# Reading a minibinder's interface with a Chryseobacterium protein

Our target was a DUF6759 domain-containing protein from Chryseobacterium, possibly just one domain of it: MRKLLTCFGIILLLGHCNTTHNNYPTASSSTSDKEYHEVMKTYKFETAEVLNYLLNDVSPENPKTAITIENTSRCNIVITVSGGNSYYKKIPIAVGKIGSVMIPKNQTYRLSGMVCKSSYQTSKYITNAYSVKLSD

Our starting design was this 64-residue minibinder: SEVMKYVARIMKPANRGDYRGFRNAYLTSKSEALERFSPDEAEEVVAFIELLLLKNVLKILANQ

The predicted pose of the binder on its target:
């Protein structure tokens, strides 16, 4: 996975593939994609835990629930989930994919990030599994 | 593809509400992938299976 980023940087430095200097990438798409790849270096996916929760353990006794975020935009994105008790997680979500995390129940969470060129923010008091689809 | 065959096998019991059957099919499919593929390939196959399963489960839950 890191080899793709290295190859991308090397190609840019060589300059042979820069056929038009008139076509700058937009700042927001370049910024979102850079953050996505940076977060991906260390991110540990919770997909299996969320699957197990959604199918087997949604009882009121479970102290945790799930957030799922479907990225229906054209850009790789990073959504920050922050809440009480110092909960903080950056979720990298590729185009057309679903980010998911287990969270402590019965707290307010802020979801925020750039979706392509647009700023996204919402706050939600979450007692049960919460799903959102993000589009540009 | 091989991944879609695993997903279909796993989703069959989930679609009928047999969540114990879903869990067993999922665990069996992960174990089978570990036998058939190198450790690195198996990790990638399992991750892709899990993402597709999550997408299908969310679709089912949204229709309830």
């Amino acid at each position: 996975m890191r080899k793709l980023l290295t190859c991308f940087g090397i190609i840019l430095l060589l300059g042979h593939c820069n056929t038009t200097h008139n076509n700058y990438p937009t700042a927001s798409s370049s910024t979102s994609d850079k953050e996505y790849h940076e977060v991906m270096k260390t991110y540990k996916f919770e997909t299996a835990e969320v699957l197990n929760y959604l199918l087997n353990d949604v009882s009121p006794e479970n102290p945790k629930t799930a957030i799922t975020i479907e990225n229906t935009s054209r850009c790789n994105i990073v959504i920050t989930v922050s809440g009480g008790n110092s909960y903080y997680k950056k979720i990298p979500i590729a185009v057309g994919k679903i980010g998911s995390v287990m969270i402590p129940k019965n707290q307010t969470y802020r979801l925020s990030g750039m979706v392509c060129k647009s700023s996204y923010q919402t706050s939600k008091y979450i007692t049960n599994a919460y799903s959102v689809k993000l589009s540009d | 593809s091989e991944v879609m065959k695993y997903v279909a096998r796993i989703m069959k019991p989930a679609n009928r509400g047999d969540y114990r059957g879903f869990r067993n099919a999922y665990l069996t499919s992960k174990s089978e992938a570990l036998e058939r593929f190198s450790p690195d390939e198996a990790e990638e196959v399992v991750a892709f299976i899990e993402l597709l399963l999550l997408k299908n489960v969310l679709k089912i839950l949204a229709n309830q």

Picture the site in two parts. The target's helical part offered leucines L51, L54 and L55, along with T47, A48 and N56, while its strands supplied T68, K97 and I98. The binder laid helix 3 across both parts and brought helix 2 against target L55. Every structure and outcome here was computed, and nothing was measured.

## The leucine patch and the neighboring strands

We begin with Y19E, in binder helix 2, where the tyrosine had rested on target L55. Predicted binding was sharply reduced. No reliable pose emerged, but a short, negatively charged side chain was probably a poor partner for that leucine.

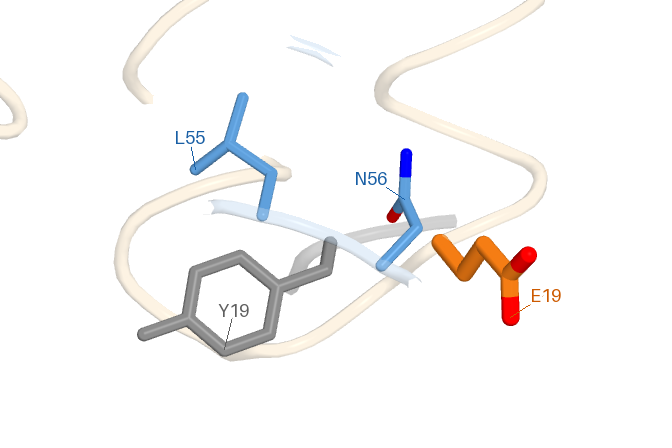
Y19E is shown by target L55 and N56, with the old side chain gray, the new one orange and target residues blue. These views use one predicted model apiece and draw its polar contacts as dashes; the discussion ignores those that don't recur across predictions.

Over in helix 3, L53K replaced a leucine that lay against target L51. This candidate ranked far worse than the start and could not be placed with confidence. The likely cost was bringing a charge, which prefers water, onto a hydrophobic surface.

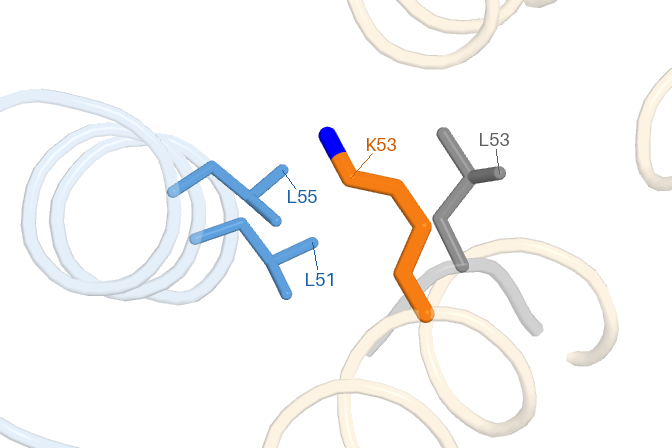
L53K appears beside target L51 and L55.

Y19K+L51Q changed the tyrosine on target L55 and a binder leucine on target K97. Predicted binding improved, making this the best design so far. Binder K19 still lay on target L55, presumably through its long carbon chain, while Q51 touched target K97 and I98 and hydrogen-bonded to the I98 backbone. That bond may have helped, though neither replacement was tested alone.

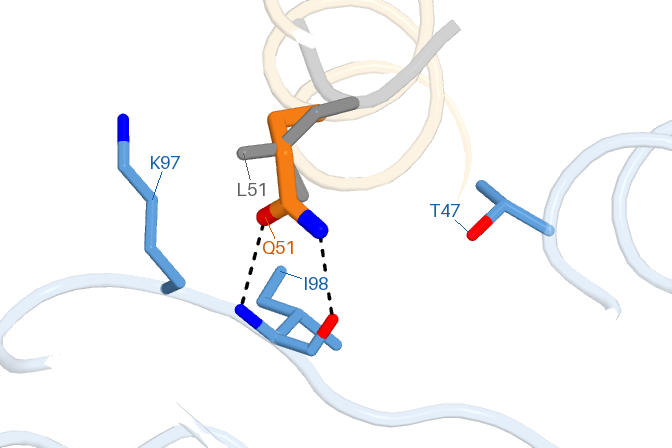
L51Q is drawn with target T47, K97 and I98.

On top of that came R23S+F48R+Q51E+K55F. Binder R23 had only grazed target N52 and N56, F48 had no lasting contact, Q51 held that backbone bond, and K55 lay on target I98. The combination ranked better and was carried forward. In a shifted pose, S23 hydrogen-bonded to target N56, E51 formed a salt bridge with target K97, F55 covered target I98, and R48 still lacked a steady partner. Binder E50 also gained contact with target A48, and binder L54 with target T47. We cannot credit any one replacement.

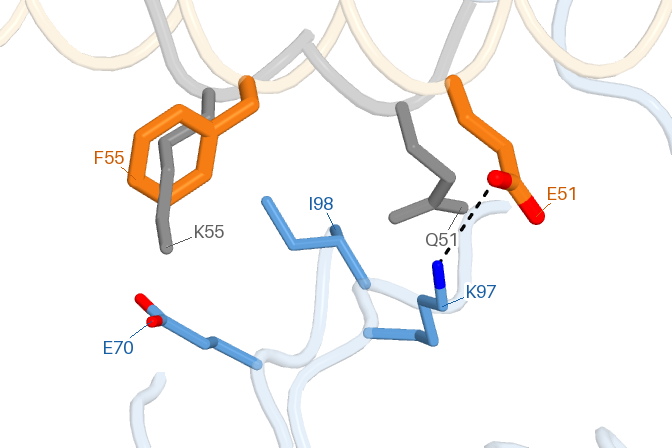
Q51E+K55F is shown near target E70, K97 and I98.

Now consider F22L, which shrank a helix 2 side chain resting on target L55. It was predicted to stabilize the complex and was kept. L22 itself only brushed that leucine, but binder S23 now reached it, and K19 hydrogen-bonded to the backbone of target L54, although V57 lost touch with target L51. Perhaps removing the ring let helix 2 settle more comfortably.

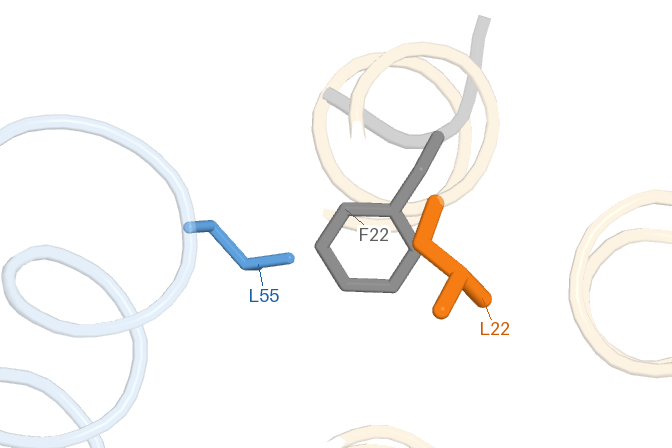
F22L is shown at target L55, with the old binder laid onto the new pose.

## Around the rim of the site

S23Y+E50F put rings in place of the serine bonded to target N56 and the glutamate lying across target T47, A48 and L51. The result was expected to be a much weaker binder, and it had no dependable pose. Crowding was plausible, but the pair could not tell us where.

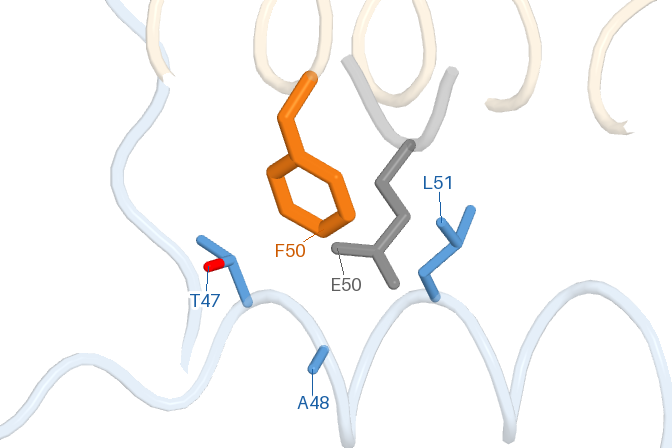
E50F appears with target T47, A48 and L51.

Facing the strands, E51L+F55W replaced the glutamate paired with target K97 and the phenylalanine on target I98. Predicted binding was reduced. The new leucine touched both target residues, and the tryptophan stayed on I98. Losing a polar interaction may have mattered, as may the larger ring.

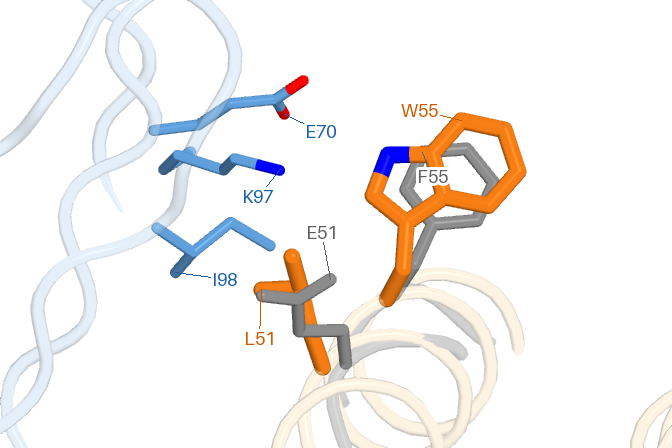
E51L+F55W is drawn beside target E70, K97 and I98.

What about E50Y, changing only the glutamate on target T47, A48 and L51? It ranked far worse. The tyrosine touched the same residues, so the contacts did not explain the drop. The position may have needed glutamate's charge or its slimmer shape.

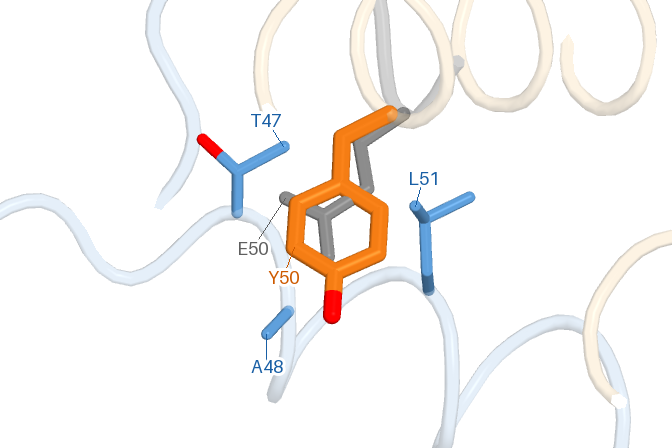
E50Y is shown by target T47, A48 and L51, with the old binder overlaid on the new pose.

S23F changed only the serine that touched target L55 and bonded to N56. Predicted binding was essentially unchanged, and serine stayed. The ring lay against target N52, L55 and N56, while the hydrogen bonds from binder positions 23 and 19 disappeared. Added packing apparently balanced those losses, which pointed to E50F as the likelier problem in the earlier pair.

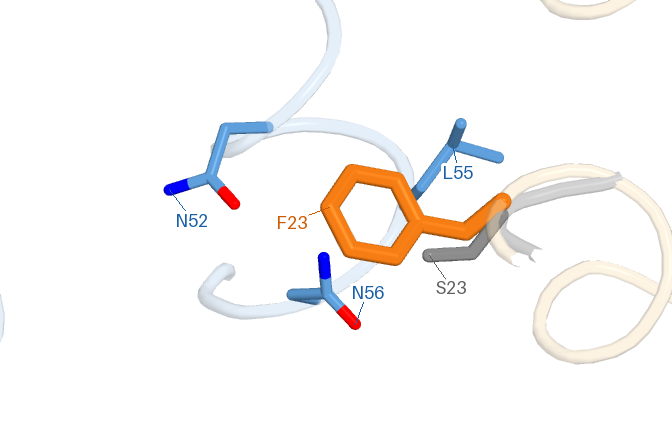
S23F appears with target N52, L55 and N56, with the old binder overlaid on the new pose.

## Along the face of helix 3

E50M+V57Y altered the glutamate beside target T47, A48 and L51, and a valine seated on target L54 and L55. The pair was predicted to destabilize the complex severely, and no trustworthy pose remained. Either the lost charge or the bulk at position 57 could have been responsible.

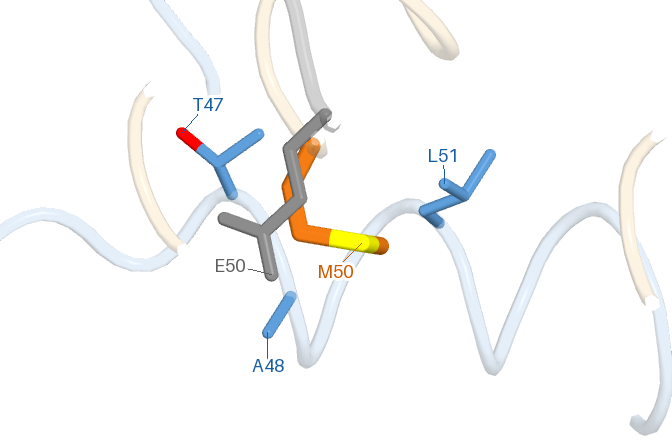
E50M is drawn with target T47, A48 and L51.

In Y26F+L54I, the helix 2 tyrosine had touched target L51, and the helix 3 leucine had sat among target T47, L51 and I98. This candidate ranked about the same and was set aside. Binder I54 kept those partners and F26 spread over target A48, L51, N52 and L55, while K19 lost its backbone bond. Similar sizes probably preserved the fit.

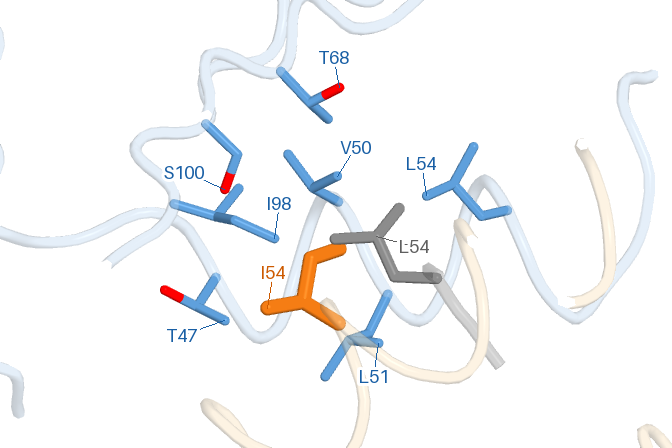
Binder L54I is shown amid target residues including T47, L51 and I98.

L54Y put a tyrosine into that same seat among target T47, L51 and I98. Predicted binding was greatly reduced, with no convincing pose. A space that accepted leucine or isoleucine was probably too tight for a ring with a polar tip.

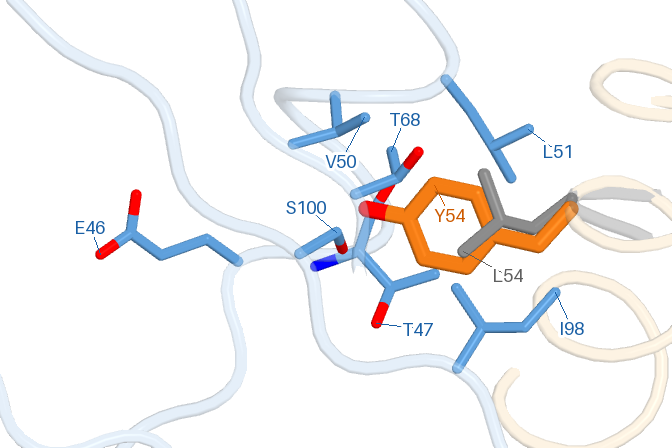
Binder L54Y is laid onto the earlier design's pose, near target T47, V50, L51 and I98.

Next, K19Y+L58Q replaced the lysine that touched target L55 and bonded to target L54, along with a leucine on target T68 and I98. It ranked far below the best design so far. Y19 kept only the L55 contact, and Q58 hydrogen-bonded to target T68 but left I98. My reading is that the new bond did not repay the lost hydrophobic packing, though position 19 may have contributed.

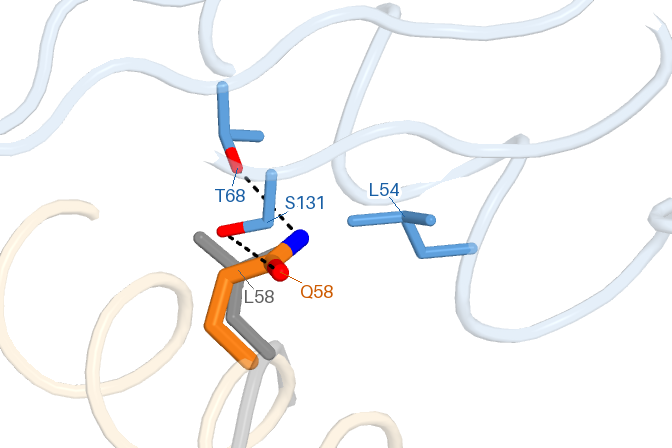
L58Q appears by target L54, T68 and S131, with the old binder overlaid on the new pose.

L58V shortened that same leucine on target T68 and I98. Predicted binding held about level, so leucine was retained. Valine reached both partners, suggesting that a nonpolar side chain here had some freedom in length.

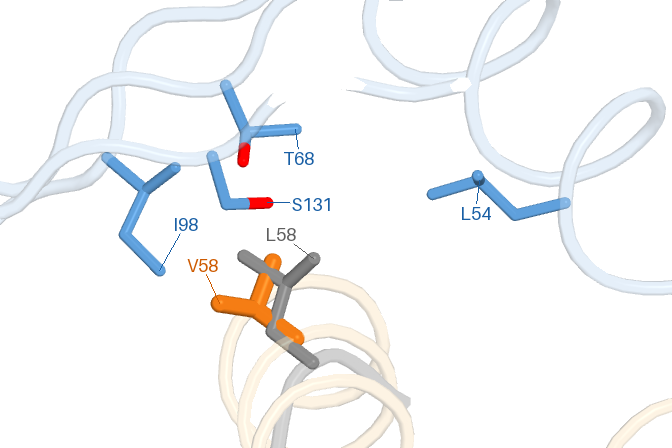
L58V is drawn with target L54, T68, I98 and S131.

Y26L+L58N exchanged the tyrosine on target L51 and, again, the leucine on target T68 and I98. A far weaker binder was predicted. The pose shifted, leaving L26 just skimming target L55 and bringing binder L61 onto target A129. N58 hydrogen-bonded to target T68 and S131 and still touched I98. Burying an amide may have cost more than those bonds returned, but the loss of the ring at 26 was also a suspect.

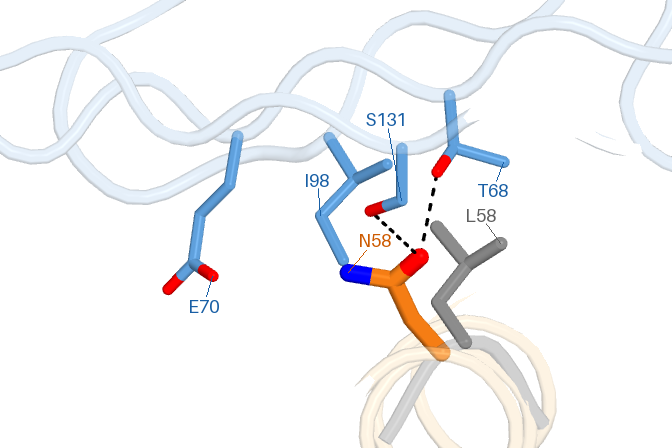
L58N is shown by target T68, I98 and S131, with the old binder overlaid on the new pose.

E50I+F55S+V57F+L58Q ran along helix 3. Binder E50 had met target T47, A48 and L51, F55 had met I98, V57 had met L54 and L55, and L58 had met T68 and I98. This candidate ranked far worse, and its placement was uncertain. It combined lost charge, added bulk and polar groups facing hydrophobic surface, and we cannot separate their effects.

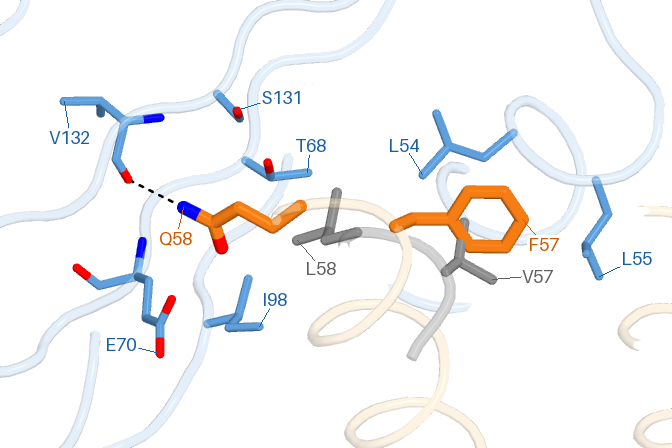
V57F+L58Q appears with target residues including L54, L55, T68 and I98.

## Beside target K97 and the helical leucines

E51Q took the charge off the glutamate that formed the salt bridge with target K97. Predicted binding improved, and this became the best design so far. Q51 lay against K97 and hydrogen-bonded to the backbone of target I98, although binder K19 lost its own backbone bond. An amide can donate a hydrogen bond where a carboxylate cannot, which probably suited this strand.

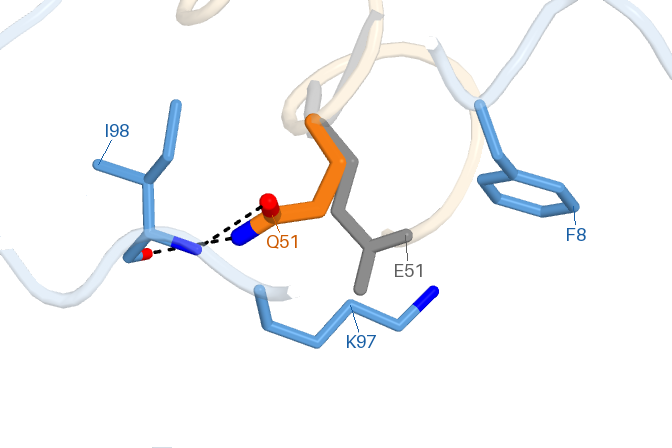
E51Q is drawn near target K97 and I98, with the old binder overlaid on the new pose.

Back on helix 2, K19F replaced the lysine resting on target L55. The ranking hardly moved, and lysine stayed. Phenylalanine made the same contact, so a ring and a long carbon chain seemed to serve about equally.

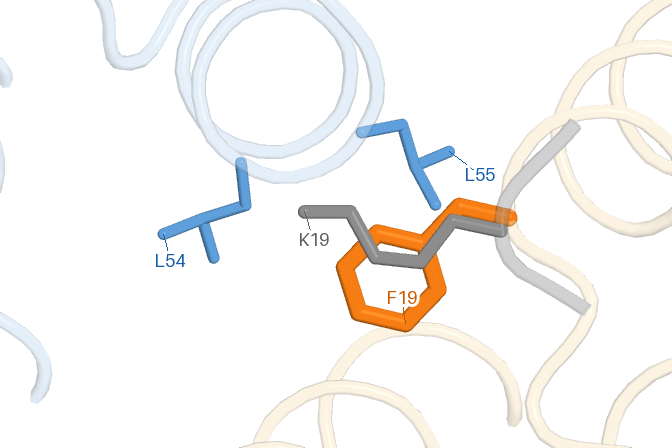
K19F is shown beside target L54 and L55.

L53T put a threonine where the binder's leucine had leaned on target L51. It was predicted to stabilize the complex and was adopted. T53 kept that contact, binder Y26 gained target L55, and binder L54 lost target T47. Unlike lysine, a small uncharged side chain may have let its neighbors settle against the leucine patch.

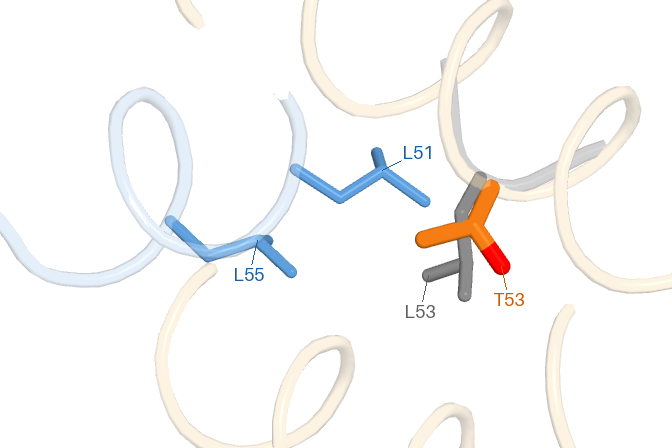
L53T appears with target L51 and L55.

## The interface as a whole

The best design overall ranked far better than the start and carried Y19K+F22L+R23S+F48R+L51Q+L53T+K55F: SEVMKYVARIMKPANRGDKRGLSNAYLTSKSEALERFSPDEAEEVVARIEQLTLFNVLKILANQ

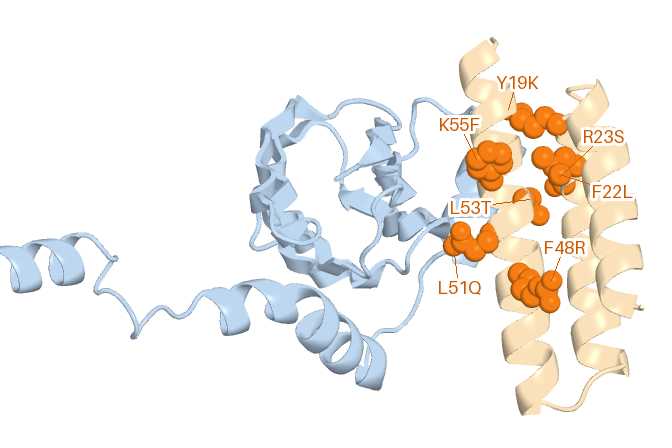
The whole final complex is shown with the target pale blue, the binder pale orange and side chains that differ from the start as orange spheres.

So what did this target want? The predictions favored a hydrophobic face on binder helix 3, with L54, F55, V57, L58 and L61 spanning the target's helical leucines and its strand residues T68 and I98. Branched aliphatic side chains suited the center: leucine or isoleucine at binder position 54, and leucine or valine at 58. Nearby, they favored glutamate at 50, a small threonine at 53, and glutamine at 51 to bond with the target's I98 backbone.

On binder helix 2, they favored covering target L55 with lysine or phenylalanine at 19, leucine at 22 and an aromatic ring at 26. Position 23 could either bond to target N56 as serine or pack against it as phenylalanine.

The clearest things to avoid in the binder were glutamate at 19, lysine at 53, and tyrosine at 50 or 54. Rings at 57 and amides at 58 also appeared only in poorly ranked candidates, though always alongside other replacements. In these predictions, hydrogen bonds were welcome around the rim, while the center fared best when it stayed nonpolar and compact.